Mutating a minibinder against a KaiB domain-containing protein

The target, a KaiB domain-containing protein from Pseudobdellovibrionaceae: MANAEKDLKVLGKLNRESSKLKAQTIVLELFVSGITPKSIRAIEVLKDICETYFANRYELKVVDIYREPQMAKQNEVFAVPTLIRRQPGPRKILIGDMTDTAPVFKALGIKREVFK

The starting binder, 65 residues long: SNADIAIAILKEQAKQAKEPPKYLHVPSSLVGDDDDDDDEYIGVSKKLRKAMKKYFKKGFPVILQ

Backbone model:
Amino acid sequence: MANAEKDLKVLGKLNRESSKLKAQTIVLELFVSGITPKSIRAIEVLKDICETYFANRYELKVVDIYREPQMAKQNEVFAVPTLIRRQPGPRKILIGDMTDTAPVFKALGIKREVFK
Amino acid sequence: SNADIAIAILKEQAKQAKEPPKYLHVPSSLVGDDDDDDDEYIGVSKKLRKAMKKYFKKGFPVILQ
Repeated sequence: MANAEKDLKVLGKLNRESSKLKAQTIVLELFVSGITPKSIRAIEVLKDICETYFANRYELKVVDIYREPQMAKQNEVFAVPTLIRRQPGPRKILIGDMTDTAPVFKALGIKREVFK
Repeated sequence: SNADIAIAILKEQAKQAKEPPKYLHVPSSLVGDDDDDDDEYIGVSKKLRKAMKKYFKKGFPVILQ
């Protein structure tokens, strides 16, 4: 009884702190045309960038338009691949295959660096 | 321009399409490199984006390949 009550109080505090972190979180959706080697590579590149610049401060959801066409329609995703940054606002939409990382940095709000 | 080439490819594919939804395919090398970005969209010229939106409204989403 006493341990269970303490656990509930601790969980309540942790949940409130987690909610504050979620409010500061970069929220991303990546729309792809199938889970192909090319799509996996793009996901890996994007995750590497996010881990470098937003470790523990980002959420990335991958949407396959073949599996979830309604998601693409609802978000007016007229081309794929498309990366949507929903948070922080205002919304940013990058259209392209993620081969060039400079547009990705622009979409994520990361100060641009020259890469060889 | 690469945008004009991409639009020509989209137009030809849409002309042959009979029923939506039909995915149109554009080489990804023809997309990007322009500074026509606006406050919301990055990586695609304004001209090409308008064309893609037109075909999307007709039921033809675009796959960059």

The site centres on two stretches of the target: a loop from E76 to P81, and a strand formed by K92 to I95. Around them lie the target's S33, I65, Y66, R91 and helical K106. The binder pairs its second strand with that loop, runs a loop of its own along that strand, and sets its second helix against target F78.

All structures and binding effects here are inferred by computation, not observed. Every mutation is in the binder. Each candidate is built from the running best and compared with it, and its mutations carry forward only if it takes over.

1. Binder E40 forms a salt bridge with target R91, and binder L64 rests on target V80 and P81. Are E40Q and L64H together favourable or unfavourable for binding? Strongly unfavourable, by prediction. No reliable complex emerges. Removing the charge or putting a polar ring on a hydrophobic patch could each be responsible.

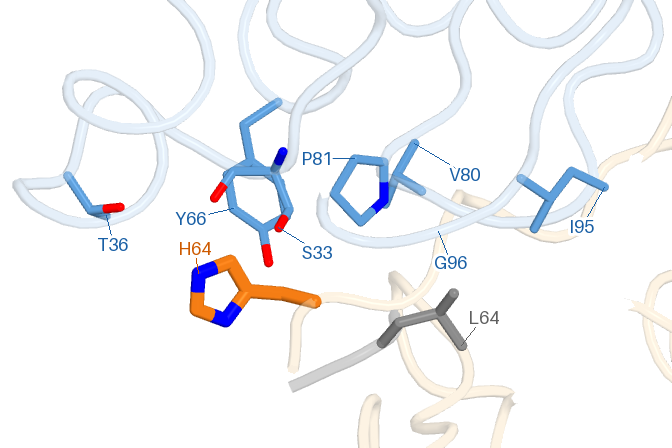
L64H laid onto the earlier design's pose near target V80, P81 and I95, with the old side chain gray, the new one orange and target residues blue. These views use one predicted model apiece and draw its polar contacts as dashes; the description keeps to bonds found in a majority of the models.

2. Besides E40, binder Y41 touches target F78, I93 and I95, F56 covers target E76 to F78, and I63 meets target S33, Y66 and V80. Is E40N, Y41M, F56M and I63K an upgrade? No, a large predicted downgrade. The binder's placement becomes uncertain, perhaps because two aromatic rings vanish while a charge replaces a hydrophobic contact.

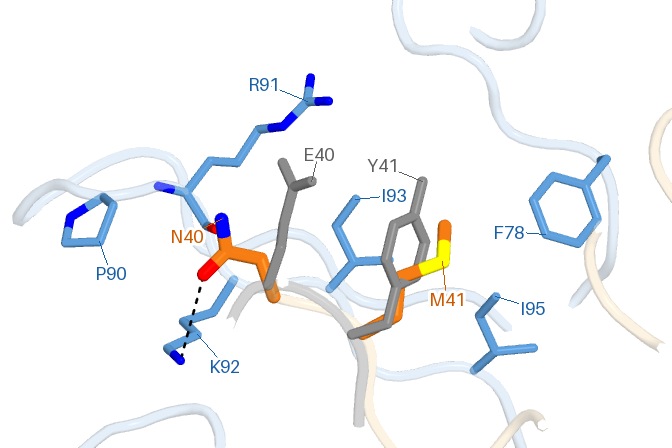
E40N and Y41M beside target F78, R91, I93 and I95.

3. Binder M52, in the second helix, touches target F78, while F60 has no lasting contact. Would you keep or drop M52F with F60M? Keep it; predicted binding improves, and this becomes the running best. F52 reaches target A79 as well as F78, M60 stays out of contact, and I63 loses target Y66. A ring may fit well against F78, though the mutations are not separated.

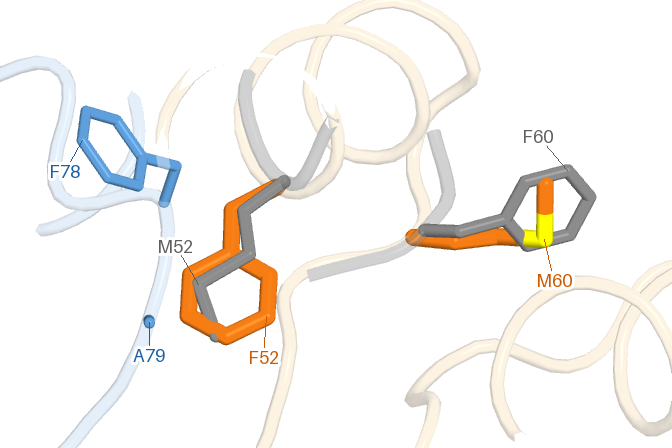
M52F and F60M, with target F78 and A79.

4. Binder D39 hydrogen-bonds to the backbone of target K92, R49 and K53 flank target F78, and V62 touches target A79 while pairing with the F78 and V80 backbone. Is D39W, R49M, K53F and V62W favourable? The prediction is heavily unfavourable, with no dependable binding mode. Tryptophan may crowd the paired strand, among other possible causes.

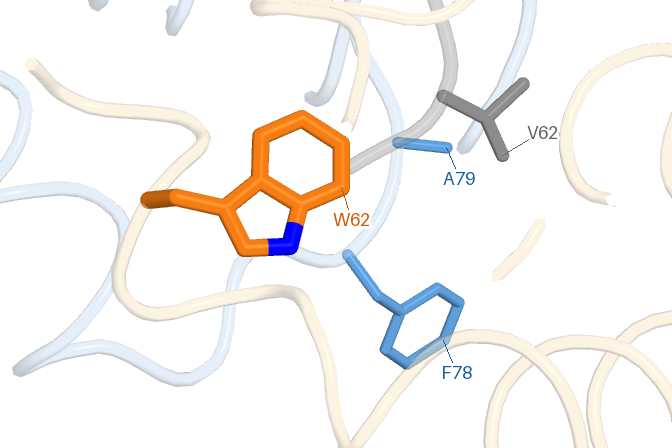
V62W laid onto the earlier design's pose, by target F78 and A79.

5. Binder Y41 and F56 both contact target F78, with F56 now also reaching target K73, and V62 and L64 pair with target V80. Is Y41V, F56L, V62L and L64A an upgrade? No, a steep modelled downgrade, with no trustworthy complex. All the replacements are hydrophobic, but three are smaller, suggesting that shape and volume matter too.

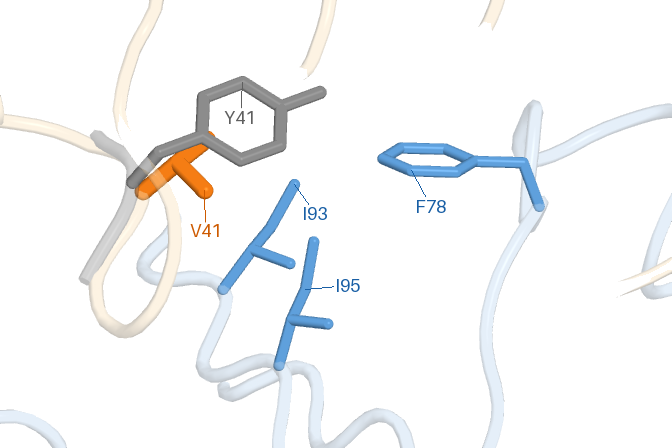
Y41V near target F78, I93 and I95.

6. Binder D37 and E40 form salt bridges with target K106 and R91, I42 nestles among target L94, P103, K106 and A107, and I63 touches target S33 and V80. Keep or drop D37S, E40R, I42A and I63A? Drop it; predicted binding suffers. Both bridges go, A63 only grazes its neighbours, and R40 and A42 retain just their backbone hydrogen bonds. Backbone pairing apparently cannot replace the lost side-chain contacts.

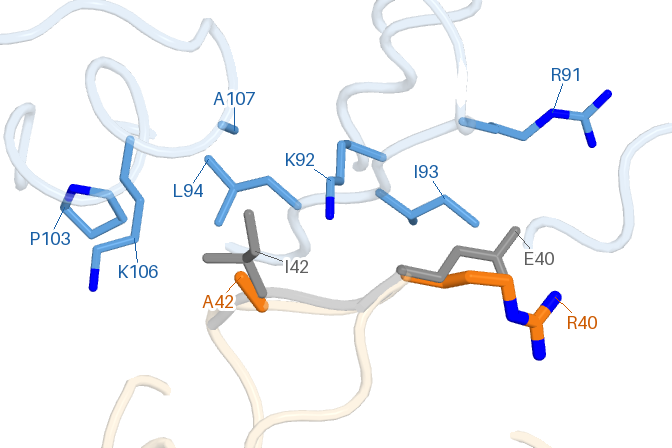
I42A and E40R with target R91, I93, L94 and K106.

7. Binder F52 lies against target F78 and A79, while A3, K58 and M60 make no regular contact. Is A3S, F52M, K58L and M60F favourable or unfavourable? Neither; it looks neutral in the model. M52 reaches both target residues, I63 regains target Y66, and I42 loses target P103. Since this undoes candidate 3 at no clear cost, phenylalanine's advantage at 52 is uncertain.

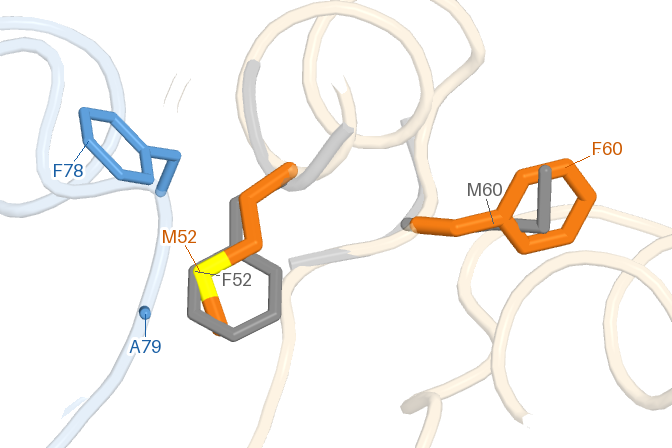
F52M and M60F, with target F78 and A79.

8. Binder I42 sits against target L94 and the nearby helix, while F52, F56 and V62 gather around target F78 and A79. Is I42T, F52Y, F56K and V62L an upgrade? No, a severe computed downgrade. The binder finds no convincing position, plausibly because polar groups enter several hydrophobic contacts at once.

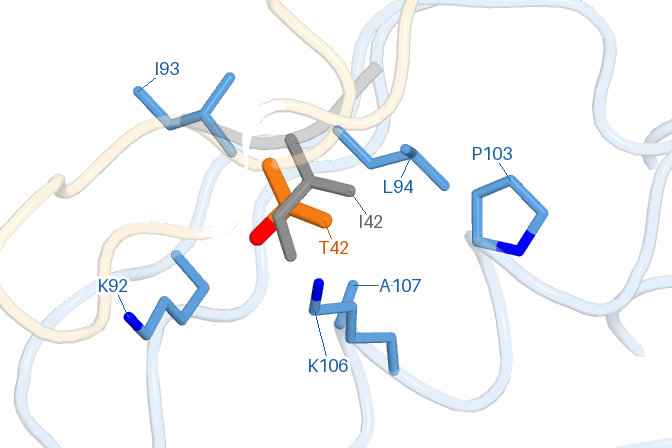
I42T near target L94, P103, K106 and A107.

9. Binder Y23, on the first strand, leans on target I65 and Y66, and I63 on target S33 and V80. Would you keep Y23F with I63A? Drop it; binding is predicted to weaken. F23 holds its partners and adds target S33, but A63 hardly reaches S33 or V80. The shortened side chain, shared with candidate 6, is the likelier cause.

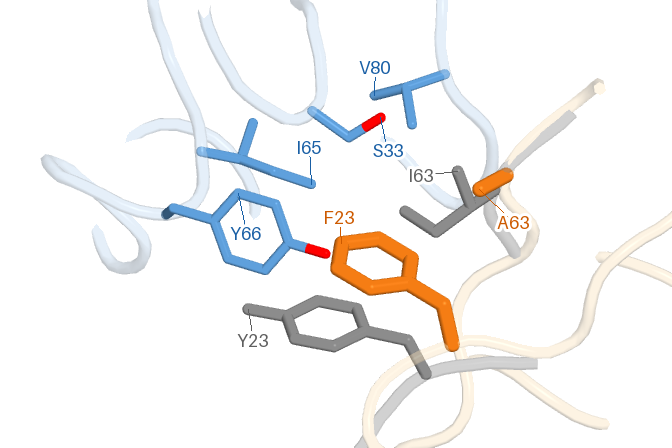
Y23F and I63A with target S33, I65, Y66 and V80.

10. Binder F56 spans target K73 and E76 to F78, and L64 touches target V80 and P81. Are F56W and L64M favourable? Neither favourable nor unfavourable, as modelled, so the running best stands. W56 keeps only target E76 and F78, while flexible M64 adds target A79, I95 and G96, and I63 regains target Y66. Gains and losses may cancel.

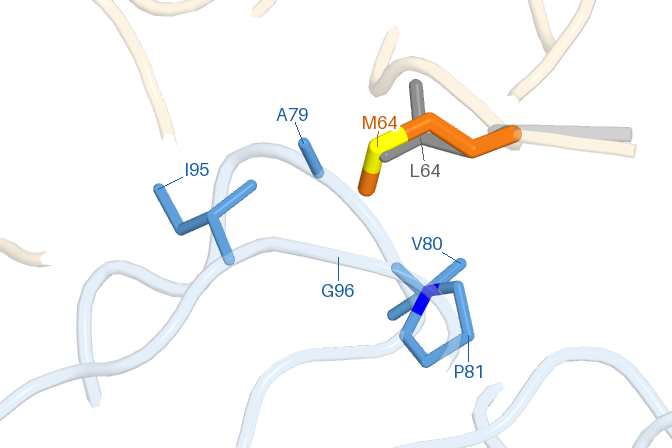
L64M among target A79, V80, P81, I95 and G96.

11. Binder Y23 contacts target I65 and Y66, E40 target R91, Y41 target F78, I93 and I95, and I63 target S33 and V80. Is Y23R, E40Q, Y41K and I63V an upgrade? No, a major predicted downgrade, leaving no credible arrangement. Long cations are probably poor substitutes for rings on these largely hydrophobic surfaces.

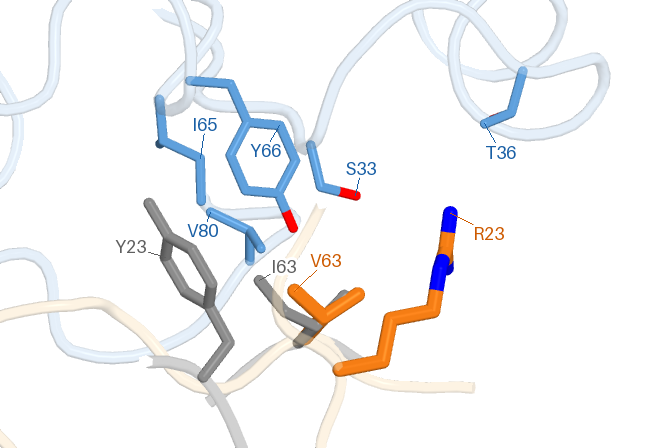
I63V and Y23R near target S33, I65, Y66 and V80.

12. Binder Y23 meets target I65 and Y66, and F52 meets target F78 and A79. Keep or drop Y23L with F52Y? Drop it; computed binding falls sharply. L23 loses its hold on the target and Y52 retains only F78. Elsewhere, L64 gains target I95 and I42 loses target P103. Leucine may lack the reach, and the added hydroxyl may fit poorly.

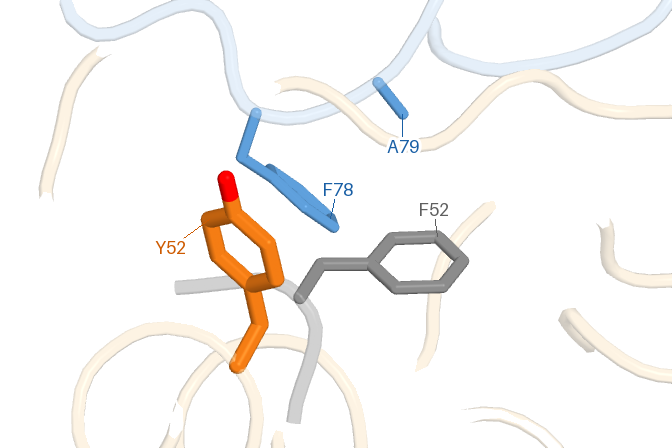
F52Y beside target F78 and A79.

13. Binder E40 bridges to target R91 and pairs with target I93, P61 brushes target V77 and F78, and K11 and A14 have no consistent contact. Is K11E, A14I, E40P and P61T favourable? Favourable, by prediction, and it becomes the running best. P40 gives up R91 but keeps its I93 packing and backbone bond. T61 lightly skims the target, E11 and I14 stay clear, and D39 trades its backbone bond to target K92 for a salt bridge. Proline may stiffen the loop helpfully, but no mutation can be credited alone.

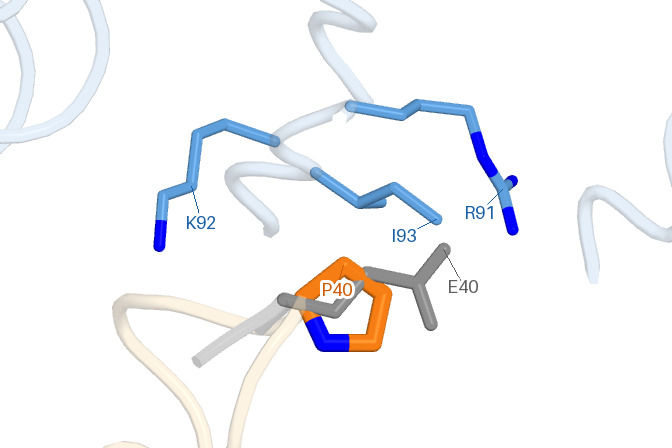
E40P beside target R91, K92 and I93.

14. Binder R49 and F52 press on target F78, F52 and V62 touch target A79, and T61 skims the same loop. Is R49K, F52L, T61S and V62I an upgrade? No, more of a predicted sidegrade. K49 and L52 still touch F78, and S61 grazes it, though L52 loses A79 and I63 loses target V80. I62 preserves valine's contacts, probably because both are hydrophobic and beta-branched, which suits a strand.

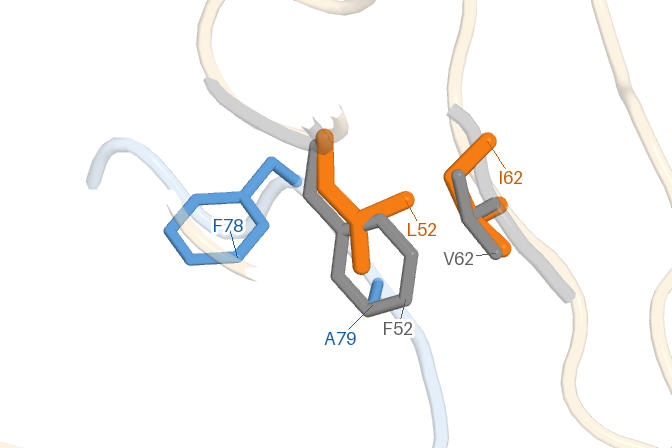
V62I and F52L with target F78 and A79.

15. Binder P40 lies on target I93, V44 on target I95, and I63 on target S33 and V80, while T61 makes only glancing contact. Keep or drop P40V, V44P, T61F and I63V? Either way; predicted binding hardly shifts, and the running best stays. V40, P44 and V63 preserve those contacts, and F61 settles against target I65, A72 and V77. R49 leaves target F78, and D39 reverts to its backbone bond with target K92. Proline at 40 thus looks replaceable.

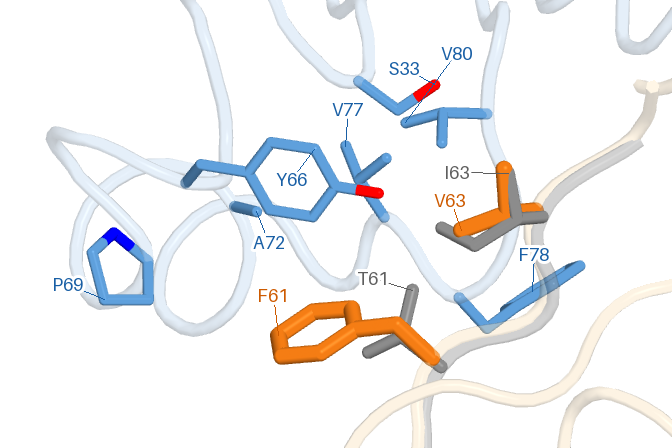
T61F and I63V near target S33, A72, V77 and V80.

16. Binder D37 pairs with target K106, while F52, F56 and V62 surround target F78. Is D37Y, F52W, F56Y and V62T favourable? Markedly unfavourable in the prediction, which yields no well-defined complex. The lost salt bridge may contribute, as may extra bulk and polarity around F78.

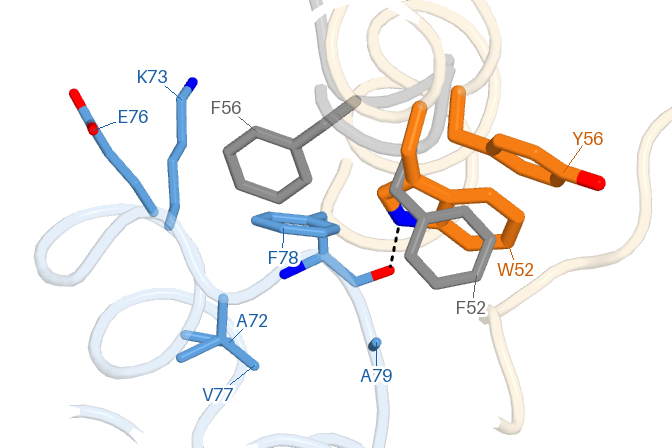
F56Y and F52W along target E76, V77, F78 and A79.

17. Binder I42 contacts target L94, K106 and A107, and T61 faintly touches target I65 and V77 to A79. Is I42Y with T61H an upgrade? No, a computed sidegrade. Y42 keeps those partners and its backbone bonds, and adds target K92. H61 meets target I65 and A72 and hydrogen-bonds to the target V77 backbone, while P40 loses its packing against target I93. Both positions seem to have room for a ring without profiting from it.

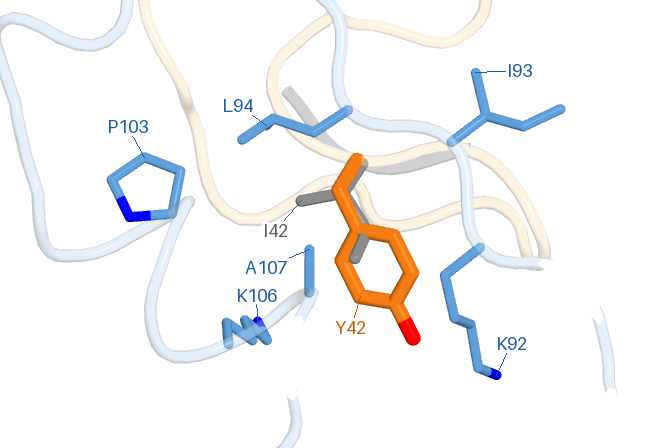
I42Y among target K92, L94, K106 and A107.

18. Binder D39 bridges to target K92, F56 covers target K73 and E76 to F78, V62 touches target A79, and L64 touches target V80, P81 and G96. Keep or drop D39E, F56L, V62F and L64F? Drop it; modelled binding suffers badly. E39 and F62 preserve their contacts, but L56 retains only F78, and F64 shifts to target A79 and I95. Backbone pairing survives, so poorer side-chain fit is the likely problem.

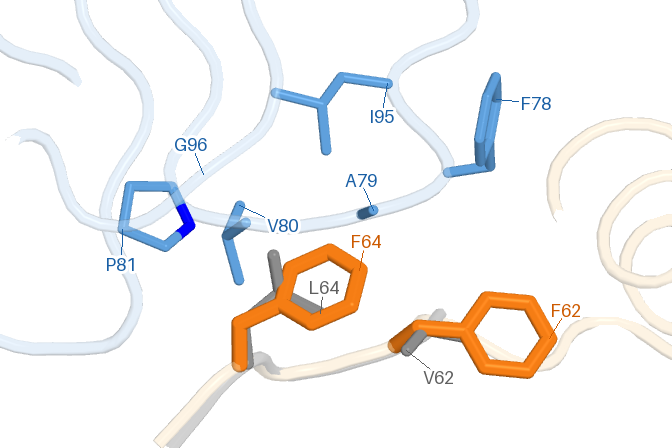
L64F and V62F along target F78 to P81 and I95.

19. Binder D39 pairs with target K92, V44 touches target I95, and F52 and V62 adjoin target F78 and A79. Is D39E, V44A, F52Y and V62N favourable? Very unfavourable, by prediction, with no secure placement. Asparagine brings polarity into a hydrophobic contact, and F52Y also featured in candidates 8 and 12, so both are suspects.

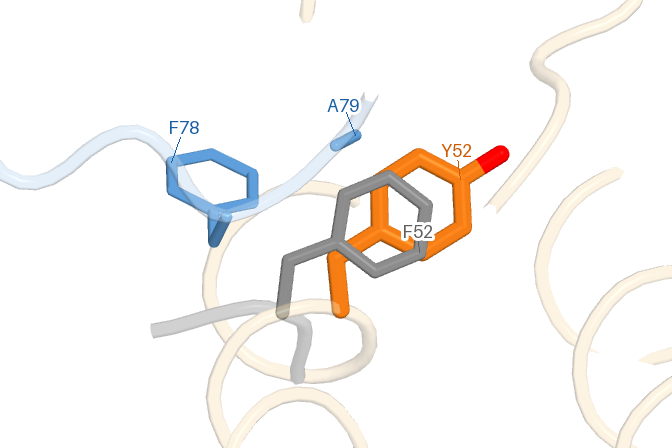
F52Y next to target F78 and A79.

The best design overall is candidate 13, carrying K11E, A14I, E40P, M52F, F60M and P61T. Its interface is modelled with confidence, and its predicted binding is far better than the start's.

Its sequence: SNADIAIAILEEQIKQAKEPPKYLHVPSSLVGDDDDDDDPYIGVSKKLRKAFKKYFKKGMTVILQ

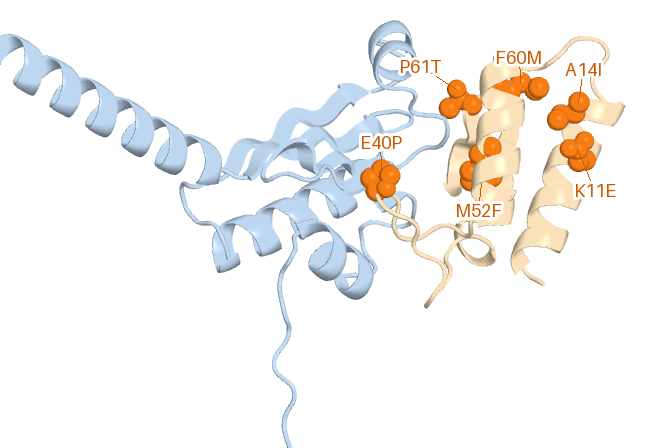
The final complex, with the target pale blue, the binder pale orange and side chains that differ from the start as orange spheres.

The predictions favour two stretches of backbone pairing backed by well-fitted hydrophobic side chains: binder 40 and 42 against target I93 and I95, and binder 62 and 64 against target F78 and V80. Because mutations always came in groups, preferences at single positions remain inferences.

Around target F78, the predictions favour tyrosine at binder 41, phenylalanine or tryptophan at 56, and phenylalanine, methionine or leucine at 52. The binder's second strand does best with valine or isoleucine at 62 and 63, and leucine or methionine at 64. Binder 42 suits isoleucine or tyrosine against target L94, and 23 suits an aromatic ring against target I65 and Y66. Aspartates at binder 37 and 39 complement target K106 and K92, whereas the salt bridge to target R91 appears dispensable with proline or valine at 40. Position 61 is permissive.

The predictions argue against shrinking binder 42, 63 or 64 to alanine, removing the rings at 23, 41 or 56, placing tyrosine at 52, and putting bulky or polar residues at 62. They also give no reward for extra contacts alone.